Designing a helical binder for an HNH homing endonuclease

This site on an HNH homing endonuclease from Pseudomonadota poses a problem of charge and shape. It is rich in arginine and lysine, interspersed with serines, threonines and a few nonpolar side chains. A binder must pair with polar groups well enough to repay the cost of displacing their water, while also fitting the surface closely.

Target sequence: MVSVPQKIAQGAIRAQTYQKNWNEANLSTTLRRFVGNNPKISYTSSGKKIYHGNNGIRVVQDLNGNYFRIEDTKLSGSRKYLDLNGNVPNNKISPNGKQQGRTPSKYNEVTHFRIKE

The starting design is a 92-residue minibinder that meets the target with its acidic second helix: QAAYDAYAAYQYYFDNYYEYAAEYARLLQQYNELKRRFREYKELRELSGETSEEVIEEEEDLKDQYEEIIEDMQMFIEEFRERRKARRQQQQ

Folding the sequences together gives this model.
Amino acid sequence: MVSVPQKIAQGAIRAQTYQKNWNEANLSTTLRRFVGNNPKISYTSSGKKIYHGNNGIRVVQDLNGNYFRIEDTKLSGSRKYLDLNGNVPNNKISPNGKQQGRTPSKYNEVTHFRIKE
Amino acid sequence: QAAYDAYAAYQYYFDNYYEYAAEYARLLQQYNELKRRFREYKELRELSGETSEEVIEEEEDLKDQYEEIIEDMQMFIEEFRERRKARRQQQQ
């Protein structure tokens, strides 16, 4: 189903909007650290290249935006991404609805990485 | 002069609020469309009985896409709240 063929892919839009706030990272080094030397690779129709580790970690490269994220598939919910040190950068909403830890913008900033080759 | 300054602040807020409302509606429309596609794709897969890794990965991709839209909406709300908070501090 091709319902919106003229729209720019969301990854490119996100990169155009936010990438000035993202740190650079080397993709090859990150792959070796988090998913190993021979990860299984898959591609999605939205333009993502996914590197699957044996440890429940995935590196998700957005080919349209030329950035990647590090996903821990053992985490539940939308805050499933890691910073470059492998830590979960928390930004929790308390039962009262108050934000705790990182704001959405700070979570975005530390979990997206522009690719430096 | 004071009334003129208040009018300018109101106009700035209205322009920025209106722009934010339009962009939020666009993001919500994209979210609803992606959620609908996810549901349709899942139904088609269940009818066909297909459980290949490629099909499962596509379902996860659709889910990831609408979760990304949610993340963008949260950032949008955060920006709106910060602008409102800053305006209140200027008025004190």

All structures here are computed, and every outcome comes from comparing modelled interfaces, not from measurement. Each step makes one or more swaps in the best design so far and is judged against it.

1. Binder E71, in the second helix, forms salt bridges with target R14 and R69. In the model, does E71P tighten or loosen the complex? Prediction: It loosens it greatly, leaving no reliable binding pose. Proline removes the charge and cannot donate a backbone hydrogen bond, so it probably distorts the helix too.

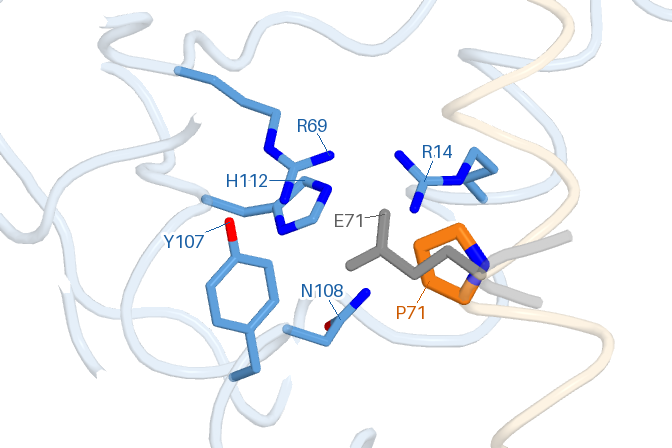
E71P on the earlier pose near target R14 and R69, with the old side chain gray, the new one orange and target residues blue. Only one of the repeated predictions is pictured each time, with dashes for its possible hydrogen bonds; a bond that most other predictions lack is treated as absent in the text.

2. Binder E78, further along that helix, hydrogen-bonds to target T103 and S105, including the S105 backbone. Is the E78V variant predicted to bind more strongly than the best design so far? Prediction: No, more weakly. Valine keeps no lasting contact, presumably because it is short and its side chain cannot accept hydrogen bonds.

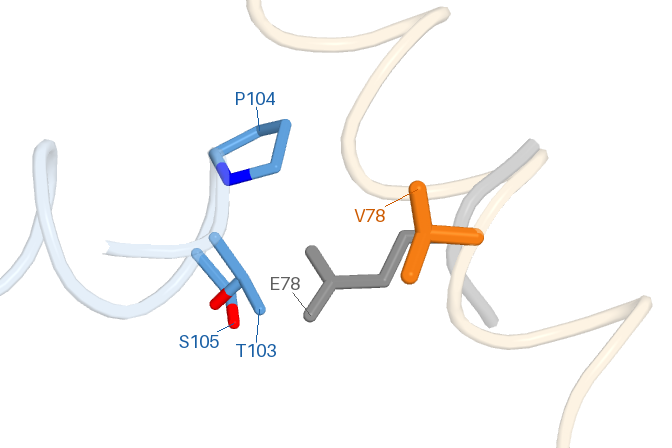
E78V with target T103, P104 and S105.

3. Binder E67 pairs with target K80, E71 with target R14 and R69, and D72 with target R14 and Q10. Is binding expected to improve with E67L, E71M and D72Q together? Prediction: No, it is far worse, and the model cannot place the binder with confidence. Losing three neighboring acids may leave too many target charges unpaired, though no single swap can be blamed.

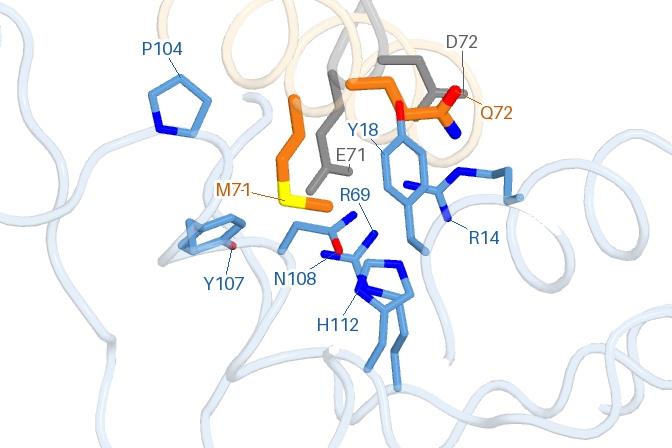
E71M and D72Q on the earlier pose, near target R14, Y18 and R69.

4. Binder E57, early in the second helix, only grazes target S42. Does E57H tighten or loosen the modelled complex? Prediction: Neither; it is about the same. Histidine finds no steady partner, and nearby hydrogen bonds rearrange. The glutamate apparently contributes little in this design, and it stays.

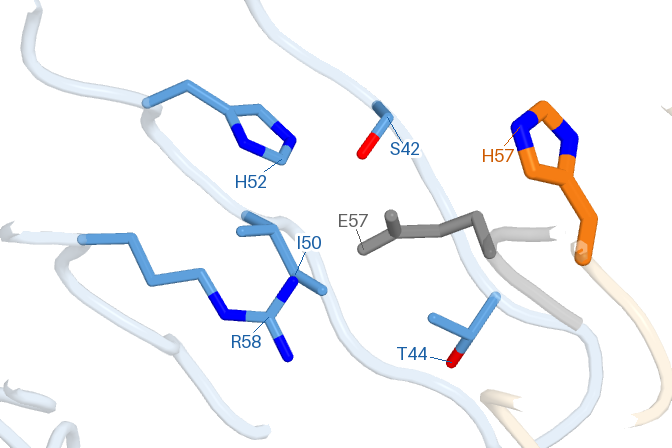
E57H with target S42, T44, I50 and H52.

5. Binder E58 hydrogen-bonds to target S45, E71 pairs with the two target arginines, and M75 rests against target Y18, P104, S105 and N108. Is the variant with E58H, E71Y and M75W a stronger binder in the model? Prediction: No, much weaker, with no dependable pose. Two large rings a helical turn apart may crowd the interface, but the lost acids could matter as much.

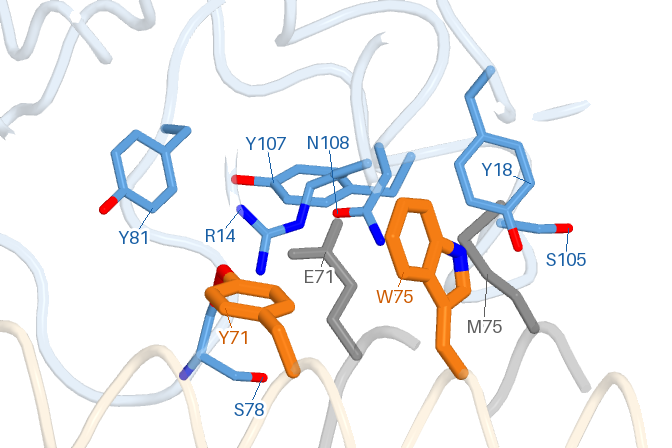
M75W and E71Y near target R14, Y18, Y107 and N108.

6. Binder E71 still bridges to target R14 and R69. Is the binder predicted to bind better with E71K? Prediction: No, far worse, and its placement becomes uncertain. A positive charge beside two arginines probably turns attraction into repulsion.

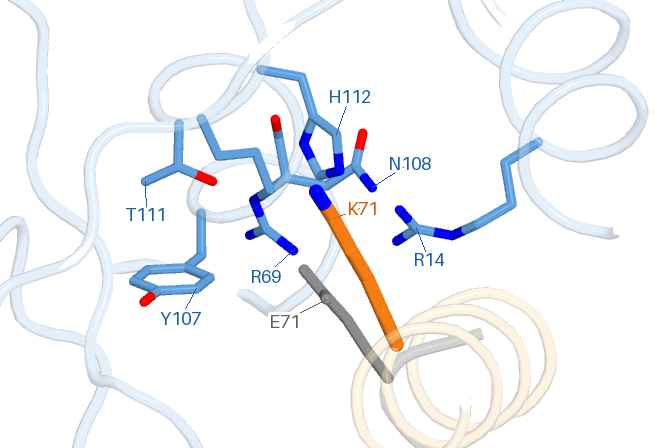
E71K on the earlier pose, near target R14 and R69.

7. Binder D61 hydrogen-bonds to target T44 and S46 and pairs with target K48, while E58 holds target S45 and E71 the arginines. In the model, do E58M, D61K and E71D tighten or loosen the complex? Prediction: They loosen it sharply, and no trustworthy pose emerges. Lysine facing target K48 is a plausible cause, although the other two swaps also disturb polar contacts.

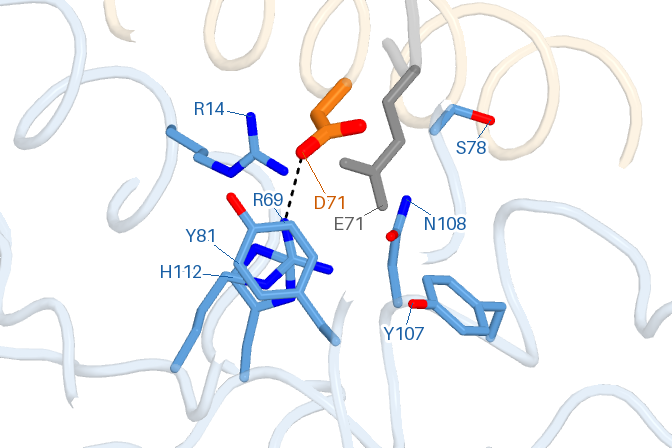
E71D near target R14, R69, Y107 and N108.

8. Binder E67 and E71 form salt bridges to target K80, R14 and R69, and E78 bonds to target T103 and S105. Is the variant with E67Y, E71Y and E78T expected to be stronger? Prediction: No, weaker. The binder shifts, with its Y67 against target G77 and S78. Binder Y71 hydrogen-bonds to target S78 and R79 and packs against target P104, Y107 and N108. These gains seem not to offset the losses, since T78 has no stable contact and binder E60 and D64 release target R58.

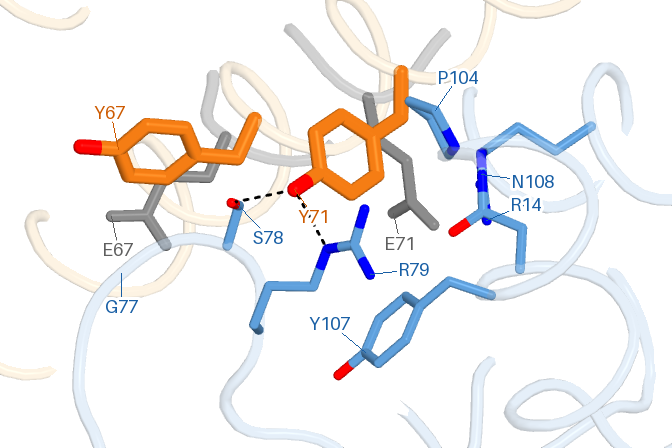
E71Y and E67Y with target G77, S78, R79, P104 and Y107.

9. Binder E71 ties together target R14 and R69. Does the model favor binding with E71M alone? Prediction: Yes, binding is better, and this becomes the best design so far. Methionine nestles against target S78, R79, P104 and Y107. Binder E57 gains contacts with target S42, T44 and H52, while the binder's E60 and E67 lose their salt bridges. A flexible, nonpolar side chain apparently gains more from this patch than glutamate does from the arginines.

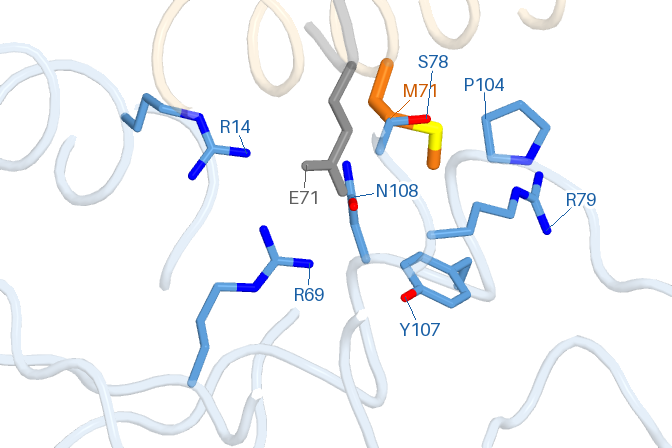
E71M with target R14, R69, S78, R79, P104 and Y107.

10. With M71 now in place, binder E23 lies in the first helix and has no regular contact with the target. Does E23K tighten or loosen the computed complex? Prediction: It loosens it. Lysine also finds no partner, yet the pose moves and binder E57 loses target S42, T44 and I50. Direct contacts do not explain this, though added positive charge may suit a basic target poorly.

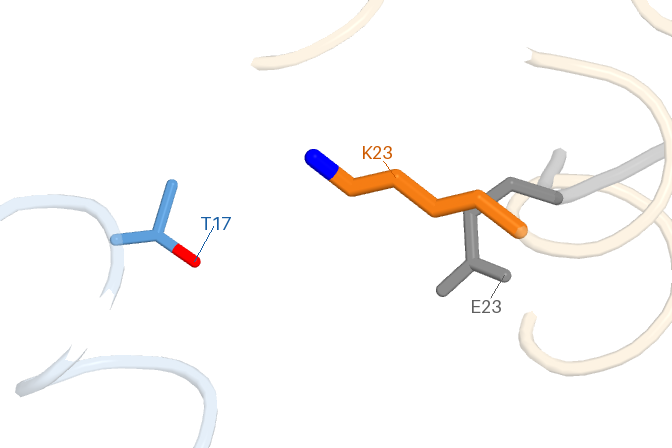
E23K near target T17, with the old binder laid onto the new pose.

11. Binder Q30, also in the first helix, hydrogen-bonds to target Q10. Is the Q30F variant a stronger binder in the model? Prediction: No, weaker. The ring lies against target I8, Q10 and I13, but the hydrogen bond is gone and binder E57 loses target T44, I50 and H52. In this setting the new packing seems not to cover those costs.

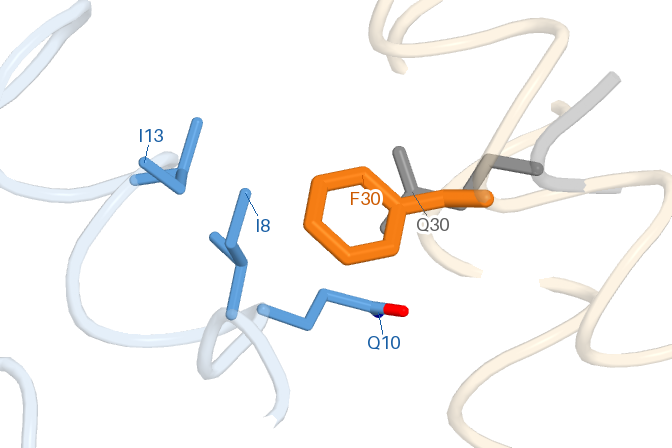
Q30F with target I8, Q10 and I13.

12. Binder E58 packs against target T44 and S45 and hydrogen-bonds to both the side chain and backbone of S45. Is binding predicted to improve with E58K? Prediction: No, it is much worse, with no convincing pose. Lysine cannot accept those hydrogen bonds, and the basic surface probably repels it.

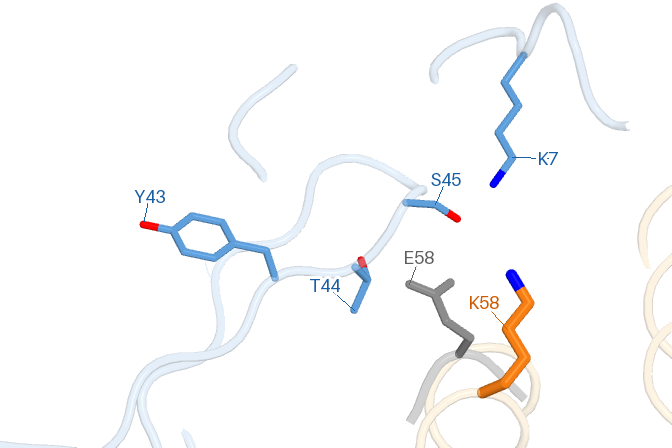
E58K on the earlier pose, near target K7, T44 and S45.

13. Binder M71 sits against target S78, R79, P104 and Y107. In the model, does M71D tighten or loosen the complex? Prediction: It loosens it greatly. Aspartate forms a salt bridge with target R14 and a hydrogen bond with target N108, but gives up methionine's packing, and binder E57 again loses contacts. A short acid seems a poor substitute for filling this patch.

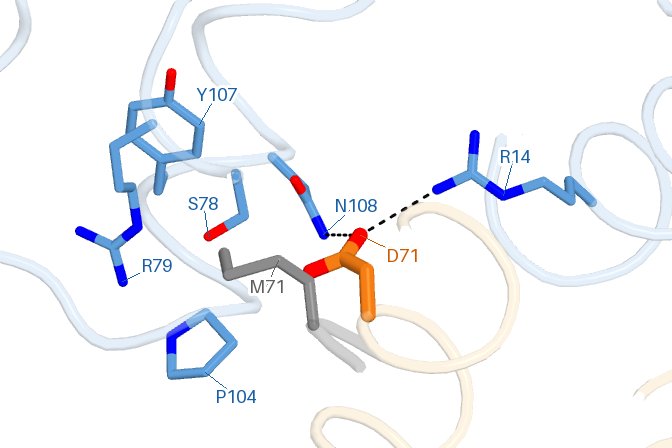
M71D with target R14, P104, Y107 and N108.

14. Binder Q30 and E68 both hydrogen-bond to target Q10, E68 also lies against target R14, and E53 pairs with target K40. Is the variant with Q30H, E53A and E68F predicted to be stronger? Prediction: No, far weaker, and the model settles on no clear pose. Removing two acids and placing a bulky ring among polar groups could both contribute, but the effects cannot be separated.

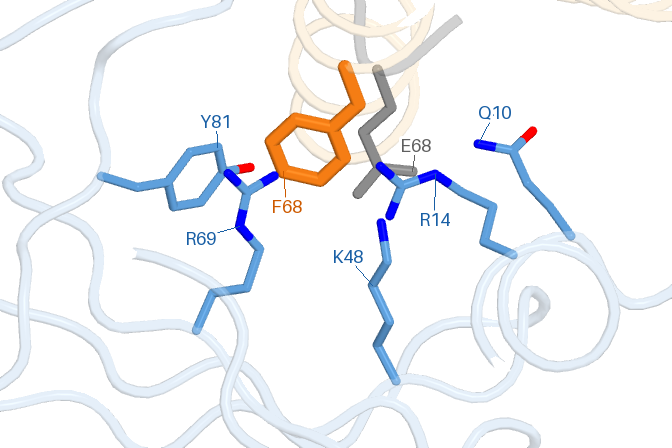
E68F on the earlier pose, near target Q10, R14 and K48.

15. Binder E78 still hydrogen-bonds to target T103 and S105. Is the binder expected to bind better with E78R? Prediction: No, far worse, without a reliable placement. Arginine is long enough to reach but donates hydrogen bonds rather than accepting them. Together with the valine result, this suggests that the position needs an acceptor with reach.

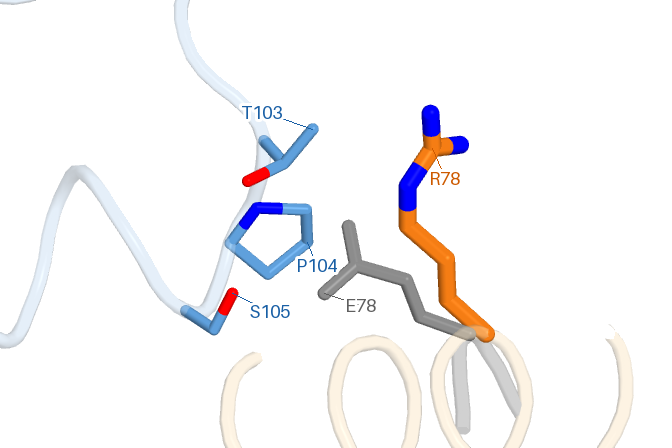
E78R on the earlier pose, near target T103, P104 and S105.

16. Binder M75 spans target Y18, P104, S105 and N108. Does M75T tighten or loosen the modelled complex? Prediction: It loosens it. Threonine touches only target S105, and binder E57 and E58 lose packing against target T44. The short, branched side chain probably leaves empty the space that methionine fills.

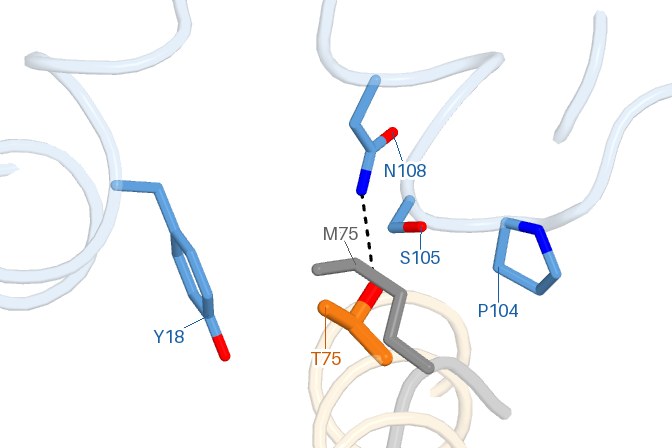
M75T with target Y18, P104, S105 and N108.

17. Binder Q30 hydrogen-bonds to target Q10, I70 has no consistent target contact, and Q74 leans on target P104. Is the variant with Q30F, I70K and Q74G a stronger binder in the model? Prediction: Yes, stronger, and all three swaps are kept. Binder F30 packs against target Q10, K70 has no steady partner, and G74 only brushes target P104. Binder R26 now hydrogen-bonds to target Q10 as binder Q65 and E68 let go of it, and binder E60 regains target R58. Since Q30F alone is unfavorable, the gain appears to depend on one or both of its companions, whose own contacts do not explain it.

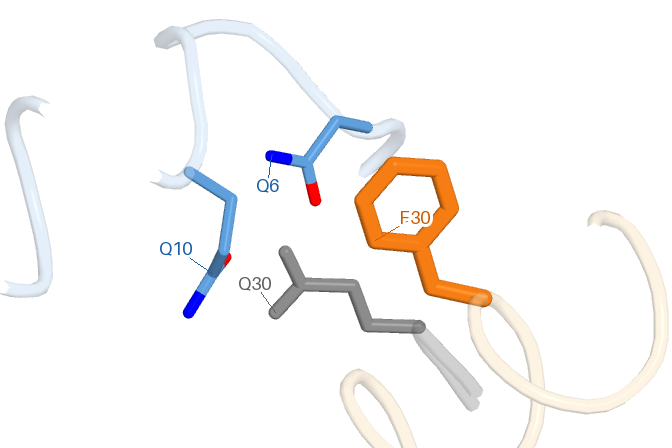
Q30F with target Q6 and Q10.

The best design overall carries Q30F, I70K, E71M and Q74G. It has a confidently modelled interface and is predicted to bind far better than the starting design.

Final sequence: QAAYDAYAAYQYYFDNYYEYAAEYARLLQFYNELKRRFREYKELRELSGETSEEVIEEEEDLKDQYEEIKMDMGMFIEEFRERRKARRQQQQ

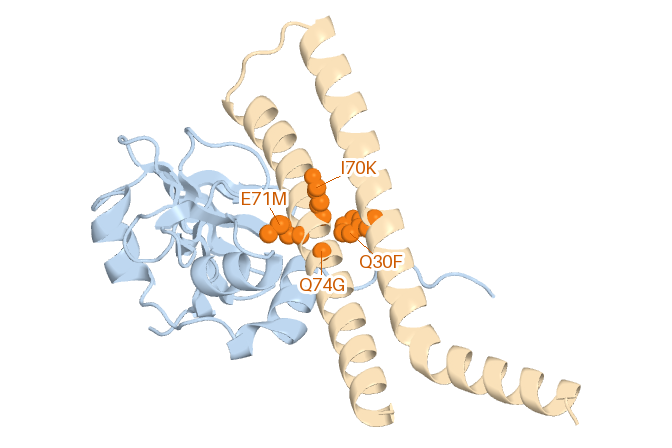
The whole final complex, with the target pale blue, the binder pale orange and side chains that differ from the start as orange spheres.

The predictions favor an acidic helix with a small nonpolar patch. Methionines at binder positions 71 and 75 supply that patch, with long, flexible side chains around target P104, Y107 and Y18. Glutamates at binder positions 58 and 78 accept hydrogen bonds from target S45 and from S105, respectively. Binder E53, E60, D61, D64, E68 and D72 pair with target K40, R58, K48, K80 and R14, although none is tested alone. Binder F30 is favored only in combination with the swaps at 70 and 74.

The predictions argue against proline or aspartate at binder position 71, short side chains at 75 or 78, and removing several interface acids at once. They also disfavor positive charge at binder positions 58, 71 and 78, and even at 23, which has no steady contact with the target.